A nanobody against an ABM domain protein from Sistotremastrum

The target is an ABM domain-containing protein from the fungus Sistotremastrum, and the binder is a nanobody of 118 residues.

Target sequence: MSASPKKIGGRFTLVAKIIAKAGKEQDVAKYLNAVRLSAISDKEPNCYTYRVNQFQNTFVIFEEYENPEALKFHSQQPDFQAWSKQIPNLVEGTPEVHFFKEQTSKL

Starting nanobody: QVQLVESGGGLVQAGGSLRLSCAASGSTASDYPLGWYRQAPGKQRDFLAVIQTDGSTVYADSVKGRFTISRDNAKNTAYLQMNSLKVEDTAVYYCAALEYLPFMPAYWGQGTQVTVSS

Modelled complex:
């Protein structure tokens, strides 16, 4: 059972965890960097954060979107589509994804 | 909202074939890529195949050449033709609808058991 960004509504963050198959970590990094560059560009005005972190074969992506529609738009971008088609070849298991409402305690 | 109902599972001899069906319903069901996953006892749920609304497909390496996903958009139904079945294909098979991200289903069916006997 997966959480959905619609259950949060409005602005949300997500964390994705990806384990690259042995020997595929540079390919994963290449595809994720292309996705990141698209996400932080003017092409995706409602993606506020896209940060790719790596340790060995483990990748953790921290993302923030205005609303669920912004995430859908992100998923439709050419670089994202190219990445998504490679996931079964490059990634161990399936990506782990969780959605959150950011805490606003400091502001 | 999307509801998914799998059918077609059962007992089959190694080397045999089965065809699974996944009927998707709901007001926006036609908008979703549909996928097949499986879970053997004690293992994670594994991706098998996905078919986009435009008919394009992606397969896990473990099933390429043996499994074929297809869909009938008029019925919002996806099919998984499974050929050359092996004992290690024994699992509960799940249909899924993918809403936002690849390989992260938003909706799941109840699952259908496939048992491959030697």

Numbering runs sequentially along each chain, not by an antibody scheme. All structures and effects on binding described here come from computation, not experiment.

The site combines helices, strands and loops. The nanobody initially meets it mainly through CDR3, whose residues 99 to 104 lie against the target's Pro5 and Lys6, a helical surface running from Pro68 to Pro88, and Val97 and Phe99. Each mutant is made from and compared with the reference, the best design so far. Changes always name binder residues.

Tyr59Glu replaces a CDR2 residue that only grazes the target's Pro88. The predicted outcome for engagement of the target is essentially no change. Glu59 finds no lasting partner, suggesting that this peripheral position contributes little.

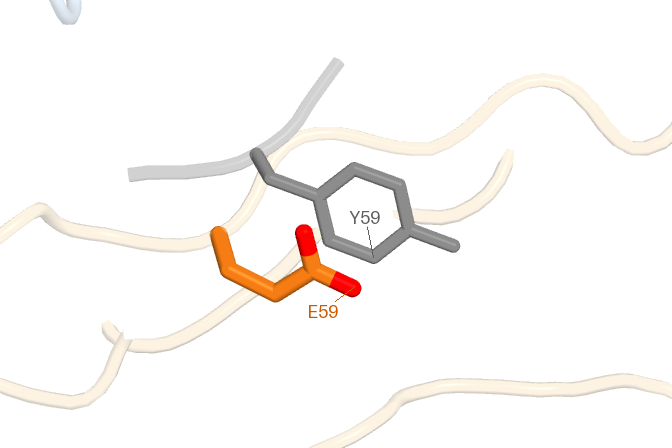
Tyr59Glu, with the old side chain in gray and the new in orange; target residues, blue in these close-ups, are too distant to appear. Here and below, any dashes link polar atoms that lie close in one sampled model; the text follows the consensus of the predictions, so the two can differ.

Val58Thr + Tyr59Glu + Tyr100Phe adds changes at Val58, which rests on the target's Lys85 and Pro88, and Tyr100, which lies against Pro5, Lys6, Pro68 and Leu71 and hydrogen-bonds through its backbone to Ser75. This mutant is expected to bind much like the reference. Thr58 only brushes Pro88 and Glu59 stays free, but Phe100 keeps the tyrosine's contacts, so the hydroxyl appears dispensable.

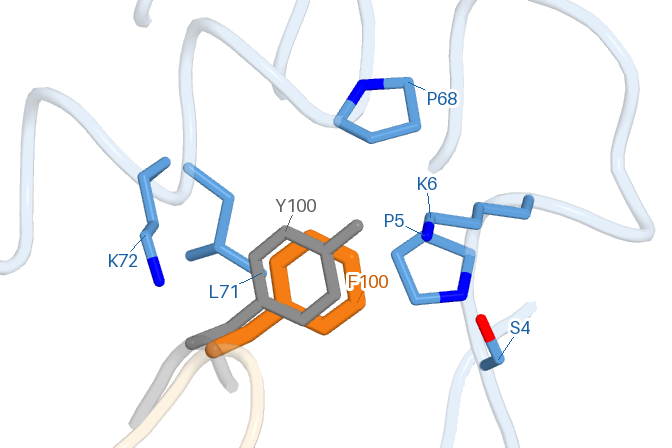
Tyr100Phe beside the target's Pro5, Lys6, Pro68 and Leu71.

Glu99Trp alters the CDR3 residue that forms a salt bridge with the target's Lys6. The takeaway is that modelled binding holds steady. Trp99 lies against Ser4 and Pro5, and the binder's Phe103 gains the target's Thr94, while Tyr100 loses Lys6 and Pro68 and Leu101 loses Val97. Gains and losses may cancel.

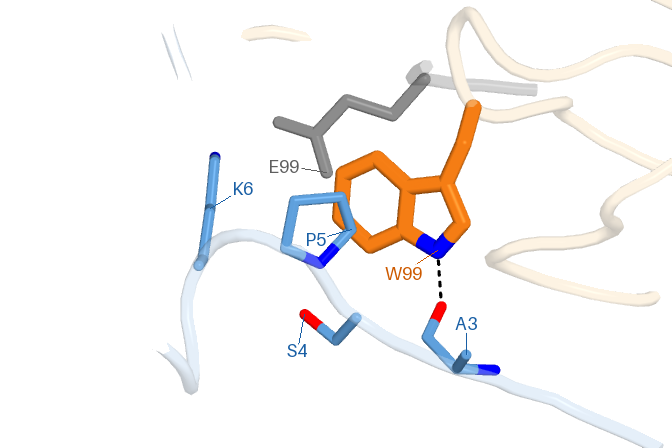
Glu99Trp with the target's Ala3, Ser4, Pro5 and Lys6.

Glu99Ile puts a branched hydrocarbon in place of the same partner of Lys6. In effect, it moves predicted binding neither way. Ile99 has no persistent contact, although the binder's Trp108 now reaches the target's Met1. Both replacements suggest that the salt bridge is optional.

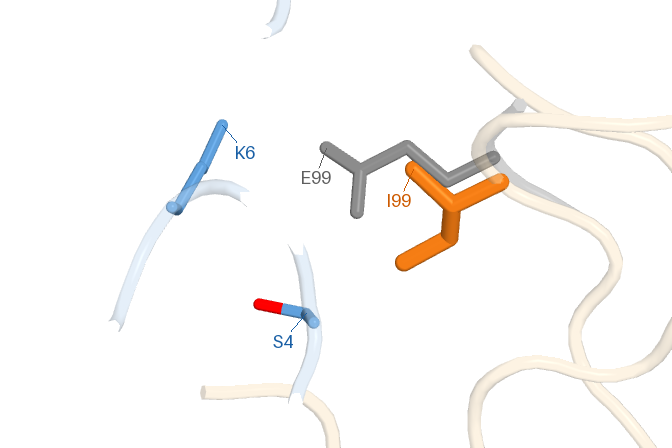
Glu99Ile near the target's Ser4 and Lys6.

Leu101Ile reshapes a CDR3 side chain lying against the target's Leu71, Phe80 and Val97. The computed outcome is about the same engagement. Isoleucine touches the same residues, so this hydrophobic patch seems to accept either branching pattern.

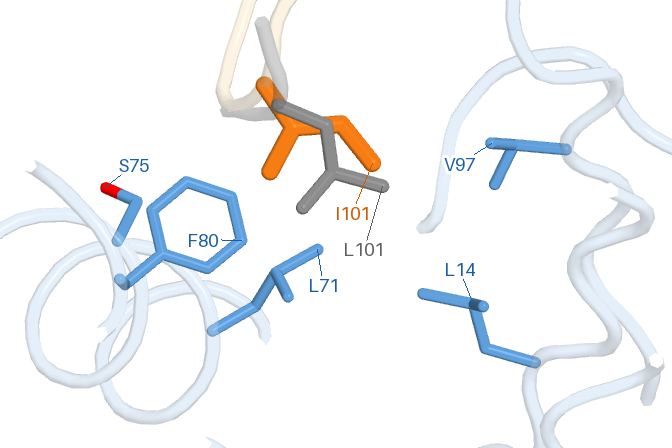
Leu101Ile among the target's Leu14, Leu71, Phe80 and Val97.

Tyr32Trp enlarges a CDR1 ring that just reaches the target's Lys6. With this change, the binder is predicted to hold about as tightly as before. Trp32 makes no stable contact, and the starting design remains the reference.

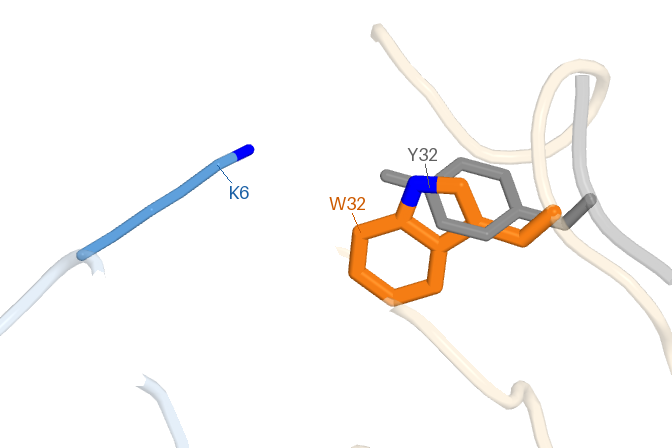
Tyr32Trp near the target's Lys6.

Tyr100Leu + Leu101Lys + Pro102Leu + Pro105Gln rewrites much of CDR3. Tyr100 and Leu101 flank the target's Leu71, Pro102 rests on Phe80 and Ser84, and Pro105 has no regular partner. The takeaway is that predicted binding deteriorates. No reliable pose emerges. A charge facing a hydrophobic patch, a lost ring and a looser backbone are all plausible causes that cannot be separated here.

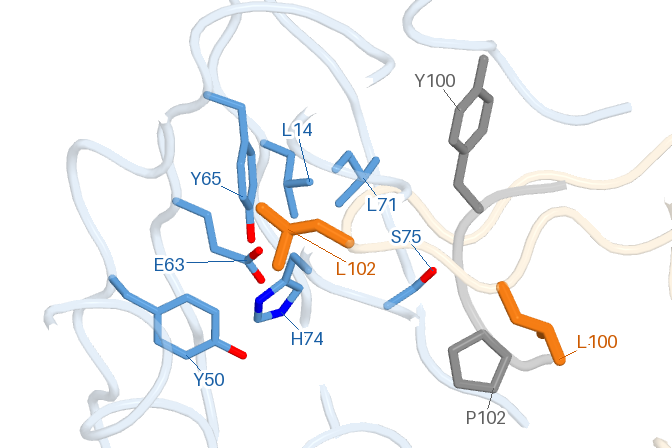
Tyr100Leu and Pro102Leu, laid onto the earlier pose, with the target's Leu14, Tyr65, Leu71 and His74.

Tyr59Gly + Tyr100Arg + Phe103Leu + Met104Leu changes the two tyrosines already described, along with Phe103, which contacts the target's Ile87 and Pro88, and Met104, which contacts Val97 and Phe99. Together they push modelled binding downward. The complex cannot be placed with confidence. Losing the rings at 100 and 103 may matter, though no change is isolated.

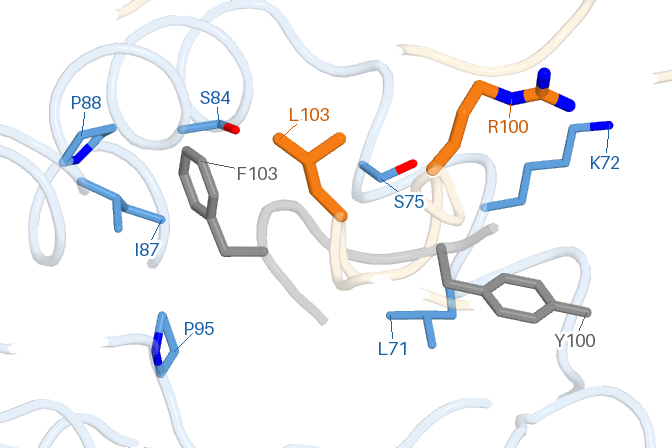
Tyr100Arg and Phe103Leu with the target's Leu71, Lys72, Ile87 and Pro88.

Tyr100Phe + Leu101Tyr + Phe103Tyr + Met104Ala alters the CDR3 residues that cover the target's Pro5, Leu71, Phe80, Ile87 and Val97. The predicted outcome is an improvement, and this mutant becomes the reference. Tyr101 lies against Phe80, Pro95 and Val97 and hydrogen-bonds to Trp83. Phe100 trades Pro68 and Ser75 for Ser4 and Phe99, Tyr103 retains Ile87 and Pro88, and Ala104 touches Pro95 and Val97. A ring with a polar tip at 101 may suit the site, with the smaller alanine making room, but the gain belongs to the whole set.

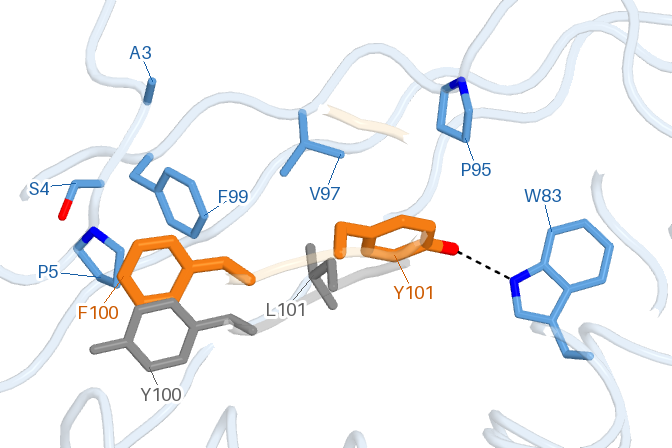
Tyr100Phe and Leu101Tyr with the target's Pro5, Trp83, Pro95, Val97 and Phe99.

Ala29Phe enlarges a CDR1 residue that has no consistent contact with the target. The resulting binder is expected to hold more tightly, and the change is kept. Phe29 makes no lasting contact either, so the interface does not explain the gain.

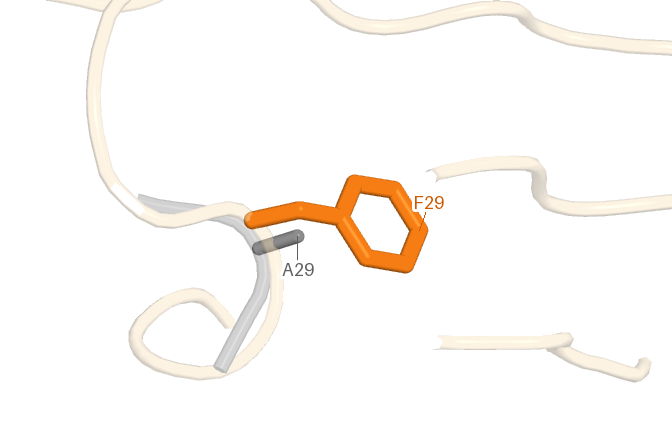
Ala29Phe, with no target residue near enough to draw.

Phe100Leu + Tyr101Leu + Tyr103Leu replaces the rings lying on the target's Pro5 and Leu71, Phe80 and Val97, and Ile87 and Pro88, respectively. The takeaway is that computed binding deteriorates sharply. No dependable pose remains. Leucine served at 101 in the starting design, so the likelier trouble is at 100 or 103, or in losing so much aromatic surface at once.

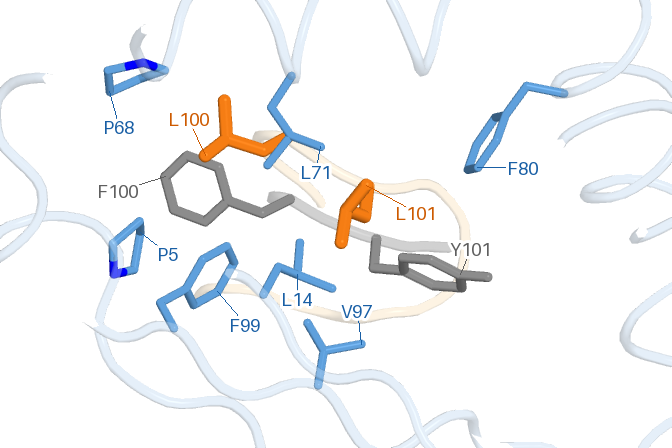
Phe100Leu and Tyr101Leu with the target's Pro5, Leu71, Phe80 and Val97.

Phe100Leu + Pro102Met + Ala106Met removes the same ring at 100, the proline against the target's Phe80, Ser84 and Ile87, and an alanine with no settled partner. This pushes predicted binding far downward. The pose is again uncertain, perhaps because flexible side chains cannot substitute for a flat ring and a proline's backbone constraint.

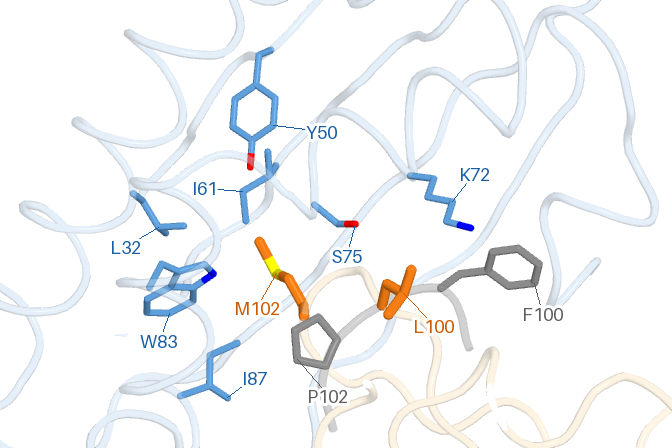
Pro102Met and Phe100Leu with the target's Lys72, Ser75, Trp83 and Ile87.

Val58Ser + Leu98Ala + Ala106Gln changes a CDR2 residue on the target's Pro88 and two CDR3 residues that make no stable contact. The modelled outcome is better engagement, and all three changes are carried forward. Ser58 stays on Pro88 and Ala98 remains free, while Gln106 hydrogen-bonds to the backbone of Ala3 and rests on Ser4.

The pose also shifts. The binder's Asp54 gains a salt bridge with the target's Lys85, and Glu99 a backbone hydrogen bond with Lys72. Phe100 exchanges Ser4 and Phe99 for Pro68, and the binder's Tyr37 leaves Thr94. Glutamine's long polar side chain suits an exposed backbone, but the repositioning may matter as much.

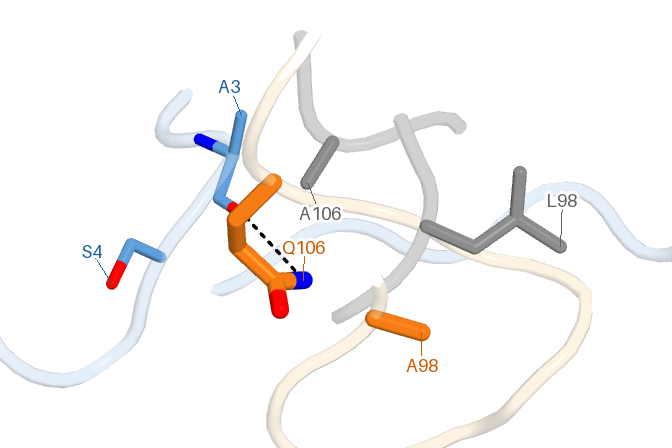
Ala106Gln and Leu98Ala with the target's Ala3 and Ser4.

Phe100Asp changes a residue that now lies against the target's Pro5, Pro68, Leu71 and Lys72, with a backbone hydrogen bond to Ser75. This binder is predicted to hold far more loosely than the reference. It has no trustworthy pose. Despite the nearby lysines, this surface appears to need a broad nonpolar face, which a small carboxylate cannot supply.

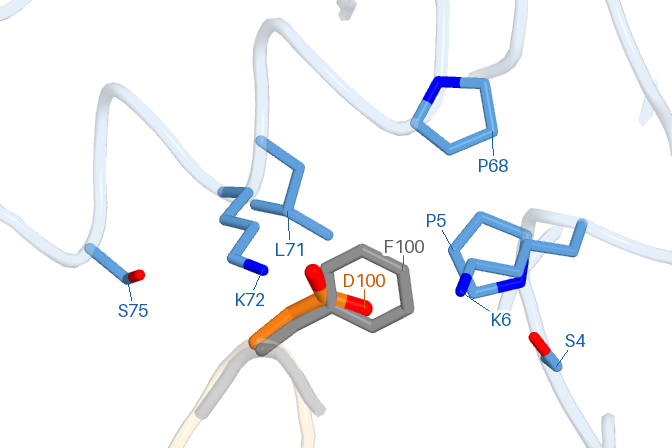
Phe100Asp with the target's Pro5, Lys6, Pro68, Leu71 and Lys72.

Phe100Tyr + Tyr101Phe + Ala104Met moves a hydroxyl between neighboring rings and enlarges the alanine on the target's Val97. Phe100 sits as before, while Tyr101 contacts Leu14, Leu71, His74, Ser75, Phe80 and Val97 and hydrogen-bonds to Glu63 and His74. The takeaway is that expected binding weakens.

Tyr100 keeps the ring's packing but not the bond to Ser75, and Met104 adds Ala3. Phe101 keeps its hydrophobic partners but loses Glu63, His74 and Ser75. Since tyrosine and phenylalanine seemed interchangeable at 100 earlier, the missing hydroxyl at 101 is a likely cause, although the methionine may contribute.

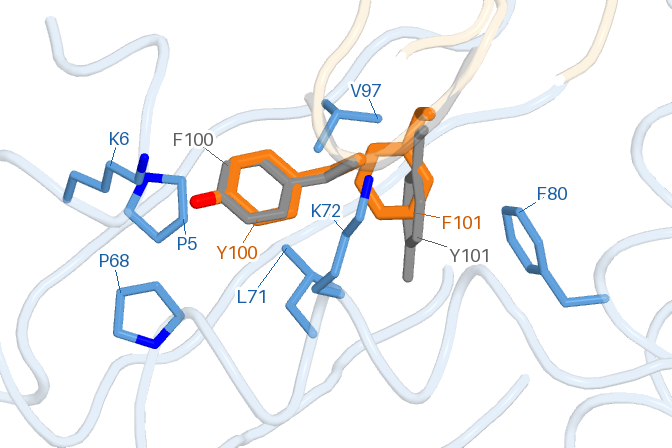
Tyr101Phe and Phe100Tyr with the target's Pro5, Leu71, Lys72, Phe80 and Val97.

Pro33His replaces a CDR1 proline with no regular target partner. It pushes predicted binding upward, and the mutant becomes the reference. His33 has no lasting contact either, and the binder's Tyr103 loses the target's Pro88. These contacts do not account for the gain, which could be indirect.

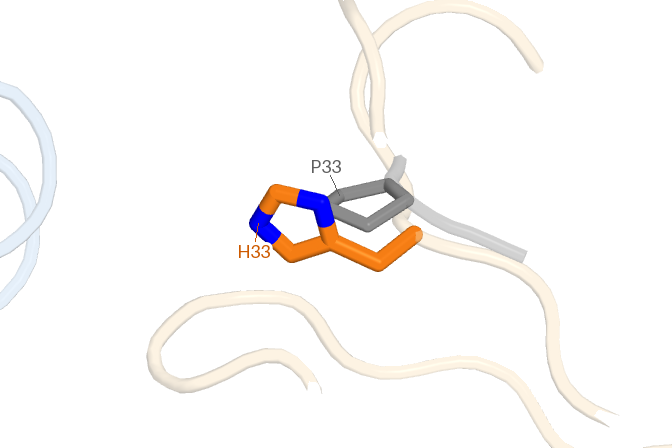
Pro33His, with no target residue within drawing range.

Pro102Phe puts a large ring where proline now only skims the target's Phe80 and Ser84. The computed outcome is a large loss of engagement. No convincing pose is found. With so little direct contact, the proline probably serves by shaping CDR3, or by fitting where larger side chains cannot.

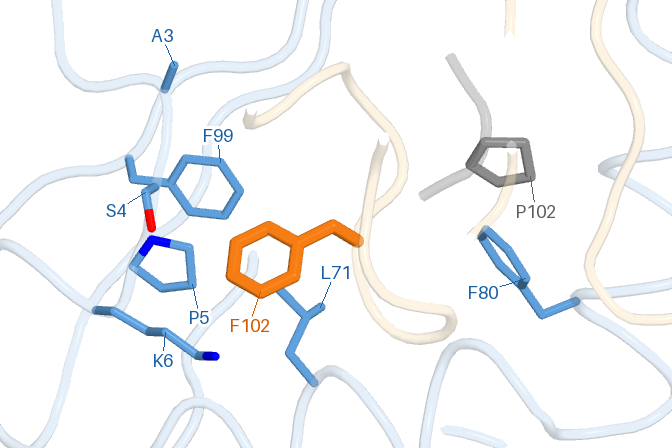
Pro102Phe, laid onto the earlier pose, with the target's Pro5, Lys6, Leu71 and Phe80.

Ser56Ala + Tyr59Ile + Pro102Arg + Ala104Val changes the same proline, the alanine on the target's Val97, and CDR2 residues that brush Lys85 and Pro88. This mutant is expected to bind far more weakly. Its placement is unresolved. Losing Pro102 could be sufficient, as the single change suggests, but the others are not excluded.

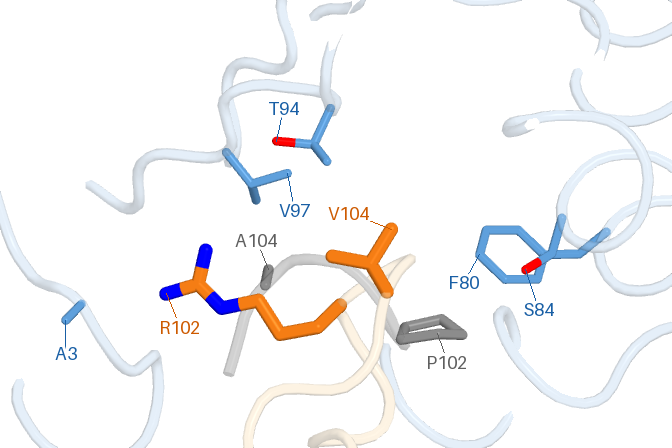
Pro102Arg and Ala104Val with the target's Phe80, Ser84, Thr94 and Val97.

The best design carries Ala29Phe + Pro33His + Val58Ser + Leu98Ala + Tyr100Phe + Leu101Tyr + Phe103Tyr + Met104Ala + Ala106Gln. It is predicted to bind far better than the starting nanobody, with a confidently modelled interface.

Final nanobody: QVQLVESGGGLVQAGGSLRLSCAASGSTFSDYHLGWYRQAPGKQRDFLAVIQTDGSTSYADSVKGRFTISRDNAKNTAYLQMNSLKVEDTAVYYCAAAEFYPYAPQYWGQGTQVTVSS

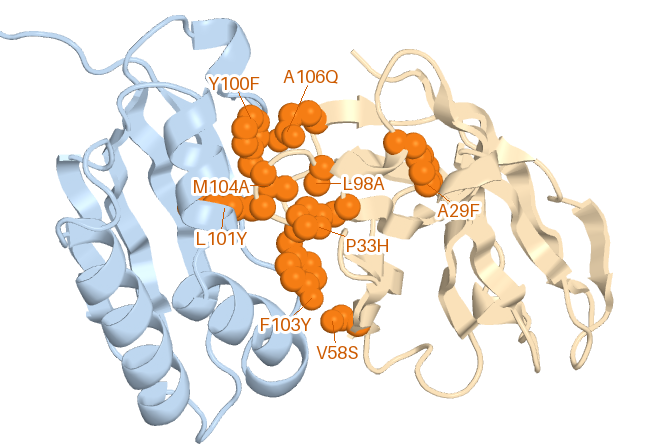
The final complex, with the target in pale blue, the binder in pale orange and the side chains that differ from the start as orange spheres.

Against this target, the predictions favor an aromatic CDR3 core. Binder position 100 wants a ring, phenylalanine or tyrosine, over the target's Pro5, Pro68, Leu71 and Lys72. Position 101 accepts leucine or isoleucine in the starting design, but the best designs use tyrosine, which covers Leu14, Leu71, Phe80 and Val97 while hydrogen-bonding to Glu63 and His74. Proline stays at 102, followed by a ring at 103 against Ile87, Thr94 and Pro95, and a small residue at 104 on Val97. The preferences at 103 and 104, like that for tyrosine at 101, rest on combined changes.

Around this core, the favored design has mostly polar contacts. The binder's Gln106 meets the target's Ala3 backbone and Gln52 bonds to Ser84, while Asp54, Asp61 and Glu99 pair with Lys85, Lys21 and Lys6, respectively, though the last pairing appeared optional early on. Phe29 and His33 improve predicted binding without steady contact. The predictions argue against replacing Pro102, placing a charge or a leucine at 100, and stripping the loop of its rings.